# Mutating a nanobody against a Campylobacter concisus putative quinol monooxygenase

The target was a putative quinol monooxygenase from Campylobacter concisus. Its binding site lay where a helical stretch met neighbouring strands, combining hydrophobic side chains with several charged ones.

Target sequence: MFKKLFLLAVLTTFAFGAEAKVSLHELLSTPNNKTLLKQLGREKILSSKSEPGTQAIFFASAKSKPELFYVLEFYEDEAVYKKHISSAHFKKFASSSAEILASKKAIGLKKGLRFLKI

Starting nanobody (VHH, 123 residues): QVQLVESGGGLVQAGGSLRLSCAASGRISSKYAMGWFRQAPGKERESVAAIRLSNGRTHYADSVKGRFTISRDNSKNTVYLQMNSLKPEDTAVYYCAAGPGWLWDDPDYYDYWGQGTQVTVSS

Folding the sequences together gives this model.
Amino acid sequence: MFKKLFLLAVLTTFAFGAEAKVSLHELLSTPNNKTLLKQLGREKILSSKSEPGTQAIFFASAKSKPELFYVLEFYEDEAVYKKHISSAHFKKFASSSAEILASKKAIGLKKGLRFLKI
Amino acid sequence: QVQLVESGGGLVQAGGSLRLSCAASGRISSKYAMGWFRQAPGKERESVAAIRLSNGRTHYADSVKGRFTISRDNSKNTVYLQMNSLKPEDTAVYYCAAGPGWLWDDPDYYDYWGQGTQVTVSS
């Protein structure tokens, strides 16, 4: 049973990978456009699911102020992020959402802890 | 498919004015932004101003607020940068850009770029 020993020499290089890209945006929709912004966010998420290295996208509105949305995004590295923003589906999201945003704020983040199950 | 051509750069004394123009050769999405970036020698490119083509909404860098005005013509194929009260620190190559402009001040959200026009402000 000497074939099983060959497959365990896998995981010694984690410490030197490219630094993960994490972004947080605060989006305020213009009046009467919160439903449209939510729909654009759904389309962005669905189109992003097949992208290699796009790890997670959370798109949610504040409970007390439904026109106020937060978008938290996780990319394997900066290069994956750059590829994502150059995609046709991102450009569609970006140009369409910009028309219905009253404000948009990028929030700088330190690297955080994360856990993804399943 | 789209070319952006800047014009109106030149040499001007401090306190003077210049008007830059950017003409698009071809159709730009009505949902796009057009804007101006600048780069001085040895410095990183920085944002100056942007305008949303669909609704005319404008954005300005803090360093140019009150001095510079971005506008568009009725065709939405040409944008202008009126630069008043010019300072030596405004000396740079000015680039016109067009794209989704999701962050108005991030060059990564602009698809098309002009060749640039030199603006030199003498003291």
């Amino acid at each position: 049973m000497f074939k099983k020993l060959f497959l365990l020499a896998v995981l010694t290089t984690f410490a030197f990978g490219a630094e993960a890209k994490v972004s947080l945006h605060e989006l305020l929709s213009t009046p009467n456009n919160k439903t449209l912004l939510k729909q654009l966010g759904r389309e962005k998420i669905l189109s992003s699911k097949s992208e290699p290295g796009t790890q997670a996208i959370f798109f949610a509105s504040a409970k007390s102020k439904p026109e106020l949305f937060y978008v938290l995004e996780f990319y394997e590295d900066e290069a994956v992020y750059k590829k994502h923003i150059s995609s046709a589906h991102f450009k569609k999201f970006a140009s369409s959402s910009a028309e219905i945003l009253a404000s948009k704020k990028a929030i700088g983040l330190k690297k955080g802890l994360r856990f993804l199950k399943i | 498919q789209v070319q952006l051509v800047e014009s109106g750069g030149g040499l001007v004394q401090a306190g003077g004015s210049l008007r830059l123009s950017c003409a698009a050769s071809g159709r730009i999405s009505s949902k796009y932004a057009m804007g101006w970036f600048r780069q001085a020698p040895g410095k990183e490119r920085e944002s100056v101003a942007a305008i949303r083509l669909s609704n005319g909404r404008t954005h300005y860098a803090d360093s140019v607020k009150g001095r510079f005005t971005i506008s568009r013509d009725n065709s939405k194929n040409t944008v202008y940068l009126q630069m008043n009260s010019l300072k030596p620190e405004d000396t740079a190559v000015y680039y016109c850009a067009a794209g989704p402009g999701w962050l108005w001040d991030d060059p990564d959200y602009y698809d098309y770029w002009g060749q640039g026009t030199q603006v030199t402000v003498s003291s």

Numbering is sequential along each chain and follows no antibody scheme. Nothing here was measured; all structures and outcomes were predicted. Each mutant was made from the running best and compared with it.

## D111E

Edited by D111E, the binder was predicted to bind more strongly. In CDR3, D111 had rested against target K91 and formed a salt bridge with it, and glutamate did the same. Its extra methylene may have eased the geometry, though the contacts themselves did not explain the gain. D111E was carried forward.

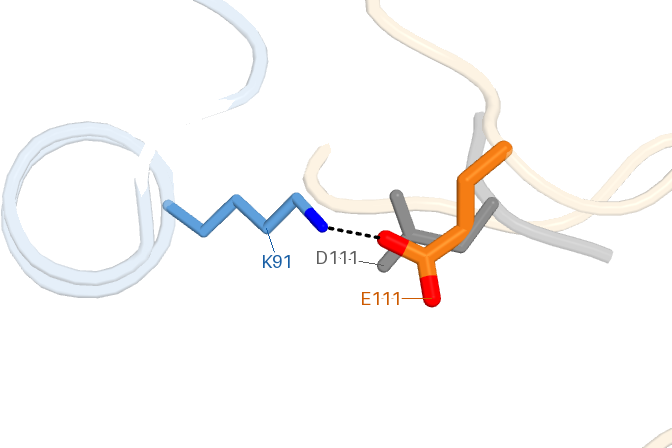
D111E beside target K91, with the old side chain gray, the new one orange and the target residue blue. Here and below, any dashes link polar atoms that lie close in one sampled model; the text counts only contacts that most of the models share.

## W102F and Y109F

Introducing W102F and Y109F sharply lowered predicted affinity. In CDR3, W102 had nestled against target H25, L27, F90, F93, A94 and K104, with a hydrogen bond to S97 and a backbone one to K104. Binder Y109 had covered target I85 and F90 and hydrogen-bonded to Y81.

The mutant could not be placed reliably and was dropped. Phenylalanine lacks both the indole NH and the hydroxyl, so lost hydrogen bonds and reduced packing were plausible causes, but neither mutation was tested alone.

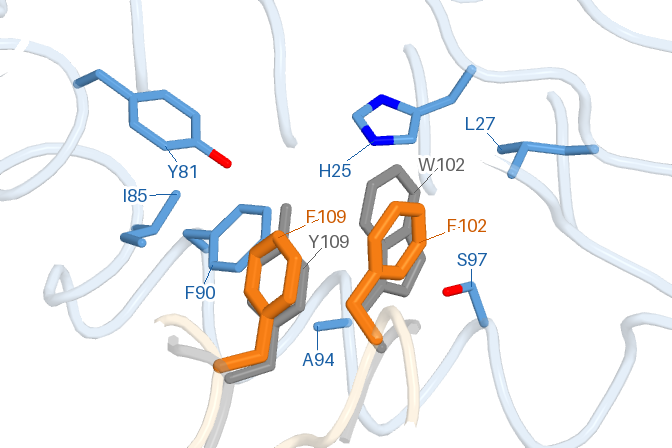
W102F and Y109F with target H25, L27, Y81, I85, F90, A94 and S97.

## S54Y

The S54Y form was predicted to grip the target far less tightly. In CDR2, S54 had hydrogen-bonded to target E99, whereas the mutant gave no dependable bound model. A rigid ring may have been unable to put its hydroxyl where serine's had been. Serine stayed.

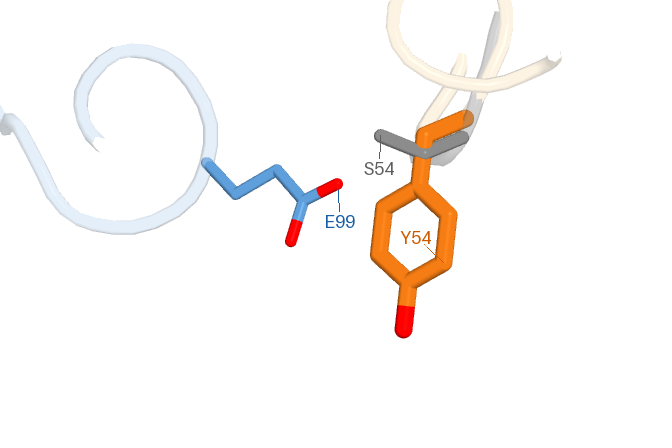
S54Y beside target E99.

## P100W

P100W was computed to be a strongly affinity-reducing mutation. This CDR3 proline had leaned on target K91, and with tryptophan the binding mode became uncertain. The indole may have crowded the target helix, or the loop may have needed proline's rigidity. The mutant was discarded.

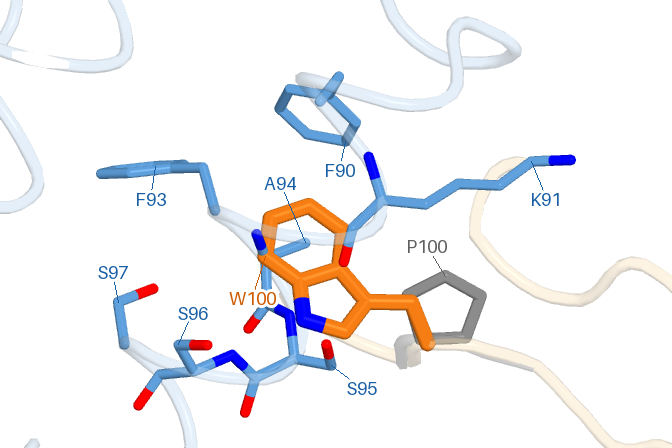
P100W laid onto the earlier design's pose, with target F90, K91 and F93 through S97.

## R52P and L103Q

With R52P and L103Q, the binder was predicted to rank far below the running best. R52 in CDR2 had only grazed target A98, while L103 in CDR3 had lain against target K104. No trustworthy complex emerged. Proline might have distorted the CDR2 backbone, but its effect could not be separated from glutamine's. Neither was kept.

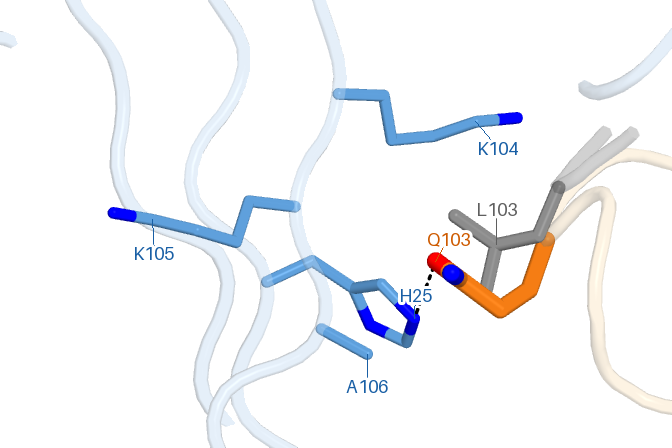
L103Q with target H25, K104, K105 and A106.

## K31H and D108E

After K31H and D108E, the binder was expected to bind more strongly. In CDR1, K31 had contacted target S95 and E99 and hydrogen-bonded to S96; histidine instead touched and hydrogen-bonded to E99. In CDR3, E108 kept the aspartate's contact with target I85, lost its packing and salt bridge with K82, and remained near the like-charged E78.

The new hydrogen bond may have outweighed those losses, but the gain belonged to the pair. Both were carried forward.

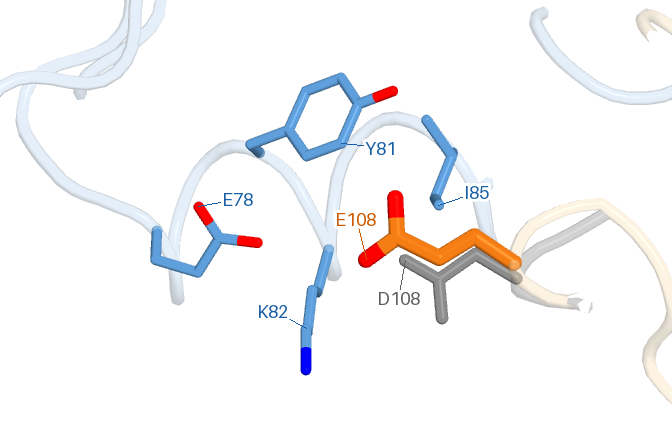
D108E with target E78, Y81, K82 and I85.

## S54Y and L103F

Introducing S54Y with L103F greatly lowered modelled affinity. Binder S54 had hydrogen-bonded to target E99, and binder L103 had rested on target K104 and K105. The new contacts could not be assigned with confidence. S54Y had already been damaging alone, so this said little about phenylalanine. The running best stood.

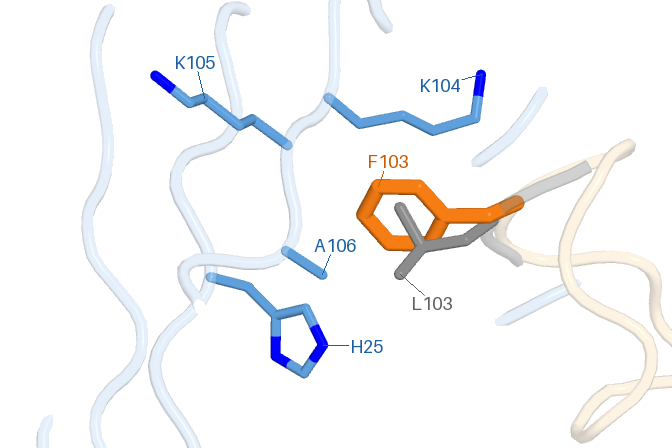
L103F with target H25, K104, K105 and A106.

## L103K and E108N

The L103K, E108N form was predicted to hold the target much less tightly. Binder L103 had contacted target K104 and K105, while binder E108 had touched target I85, close to E78. The mutant had no convincing placement. Putting a lysine beside target lysines may have caused repulsion, although asparagine could also have contributed. Both were dropped.

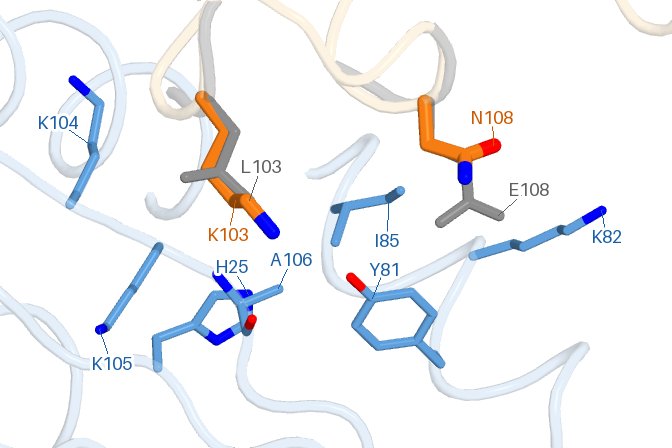
L103K and E108N laid onto the earlier design's pose, with target residues including Y81, K82, I85, K104 and K105.

## L103G

L103G was computed to be a strongly affinity-enhancing mutation. Leucine had pressed against target K104 and K105, whereas glycine only brushed K104. Elsewhere in CDR3, however, D106 gained a salt bridge to target K104, and P100 settled onto target A94 and S95.

Removing the side chain, or freeing the backbone, probably let the loop seat better. A residue can make contacts of its own and still hold its neighbours back. L103G joined the running best.

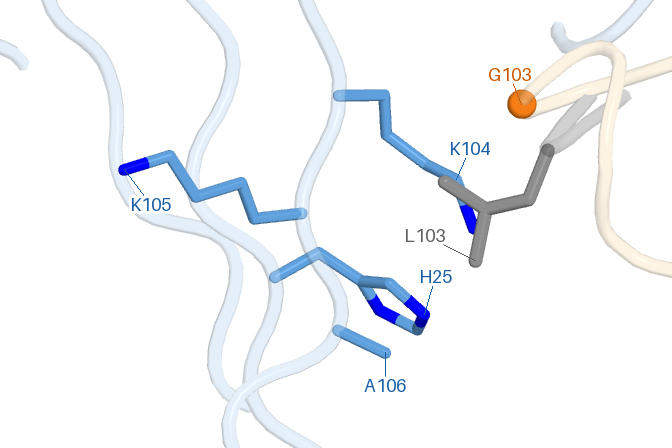
L103G with target H25, K104, K105 and A106.

## N55R and E108T

With N55R and E108T, the binder ranked above the running best in predicted binding. In CDR2, N55 had skimmed target E99, and arginine found no lasting partner. Binder E108 had by then contacted target Y81 and I85, with a hydrogen bond to Y81 and a salt bridge to K82, but still lay near E78. Threonine kept only a faint touch on target I85.

Meanwhile, binder R52 gained packing on target A98 and a salt bridge to E99, and binder H31 stopped packing against that glutamate. Relief of charge repulsion or a better-seated CDR2 could have explained the gain. Both mutations were kept.

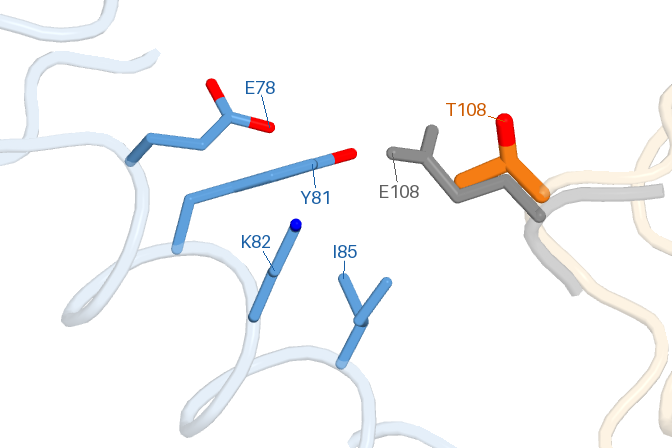
E108T with target E78, Y81, K82 and I85.

## R52N and S54R

Edited by R52N and S54R, the binder was predicted to bind less strongly. Binder R52 had contacted target A98 and paired with E99, while asparagine hardly reached either. Binder R54 replaced serine's hydrogen bond to target E99 with a salt bridge, and binder Y32 lost its packing on target S95. Moving the positive charge along CDR2 apparently did not compensate, and the pair was rejected.

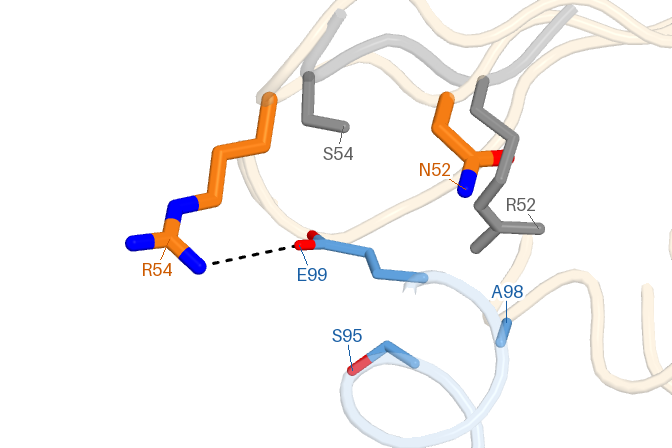
R52N and S54R with target S95, A98 and E99.

## S54R

Introducing S54R alone left predicted affinity about the same. Serine's hydrogen bond to target E99 gave way to a marginal contact, and binder Y32 again lost its packing on target S95. This suggested that the hydrogen bond was dispensable and that R52N had driven the preceding loss. It also implied that tyrosine's problem here had been more about shape than size. S54R was not adopted.

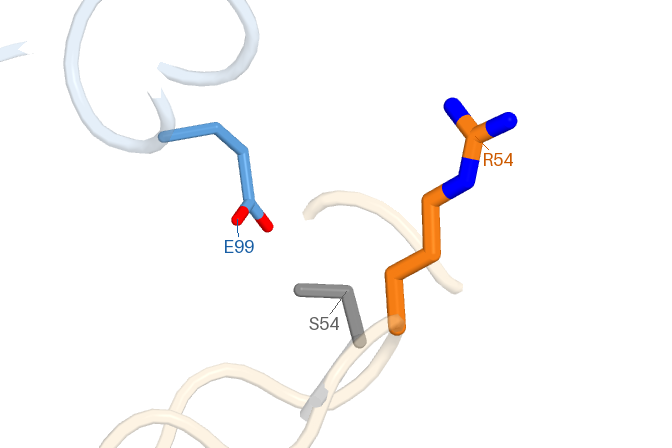
S54R beside target E99.

## Y32V and R57Y

The Y32V, R57Y form was modelled as gripping far less tightly. In CDR1, Y32 had lain against target S95, which the shorter valine scarcely reached. In CDR2, R57 had hydrogen-bonded to the backbone of target L101, while tyrosine made no stable contact. Binder H31 gained a backbone hydrogen bond to target S95, but binder P100 lost its packing there. Either mutation could have been responsible, and neither was kept.

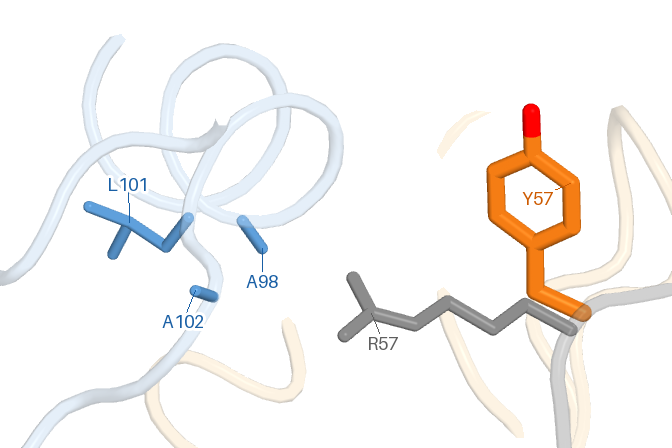
R57Y with target A98, L101 and A102.

## G103T

G103T was predicted to be a strongly affinity-reducing mutation. Like glycine, threonine only brushed target K104, but binder D106 lost its salt bridge to that lysine and binder Y109 came off target I85. A branched side chain probably shifted CDR3, consistent with a need for room or flexibility here. Glycine stayed.

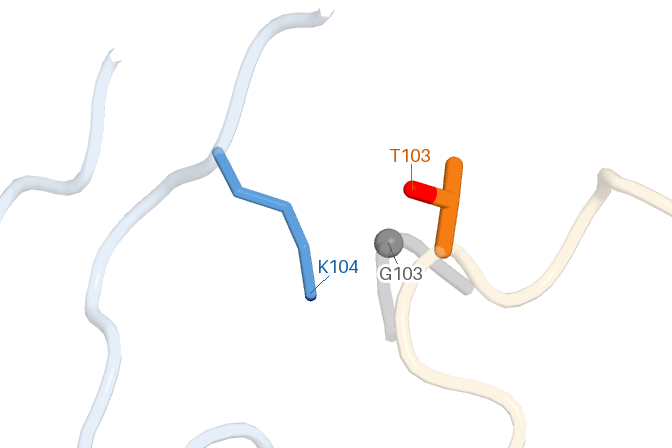
G103T beside target K104.

## P100L and G103Y

With P100L and G103Y, the binder was expected to rank far below the running best. Binder P100 had fitted against target K91, A94 and S95, and binder G103 had lightly touched target K104. No reliable bound arrangement was found. Replacing both proline and glycine may have reshaped CDR3, and the mutant was discarded.

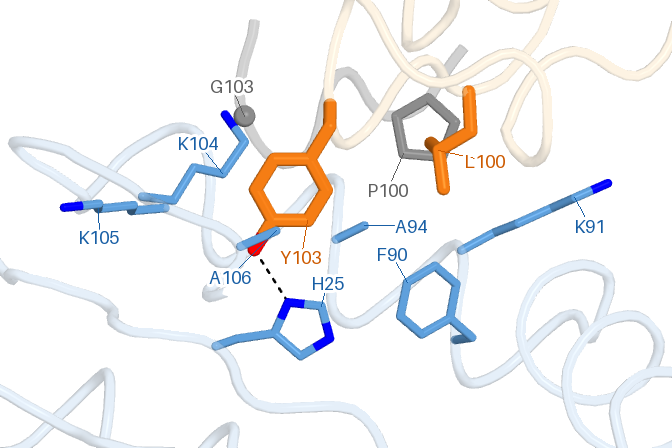
P100L and G103Y laid onto the earlier design's pose, with target H25, F90, K91, A94 and K104 through A106.

## The resulting design and what the target favored

The best design overall carried K31H, N55R, L103G, D108T (by way of glutamate) and D111E. It was predicted to bind far better than the start, with a confidently modelled interface.

Final sequence: QVQLVESGGGLVQAGGSLRLSCAASGRISSHYAMGWFRQAPGKERESVAAIRLSRGRTHYADSVKGRFTISRDNSKNTVYLQMNSLKPEDTAVYYCAAGPGWGWDDPTYYEYWGQGTQVTVSS

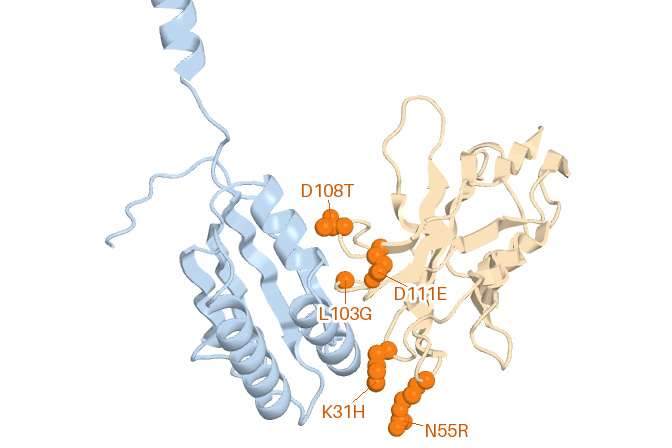
The whole final complex, with the target pale blue, the binder pale orange and side chains that differ from the start as orange spheres.

The predictions favored CDR3 aromatics that could also hydrogen-bond. Binder W102 covered the target patch around L27, F90 and F93 and bonded to S97, while binder Y109 lay on target I85 and F90 and bonded to H25 and Y81. The loop did best with proline at 100 and glycine at 103.

Around that core, the favored design matched charges: binder E111 with target K91, binder D106 with target K104, and binder R52 with target E99. Binder Y32 added packing, and R57 bonded to the target backbone. Position 54 accepted serine or arginine, and neutral threonine suited 108, at least alongside N55R.

The predictions argued most directly against tyrosine at binder position 54, tryptophan at 100, and leucine or threonine at 103. On the weaker evidence of paired mutations, they also favored leaving Y32, R52, R57, W102 and Y109 intact.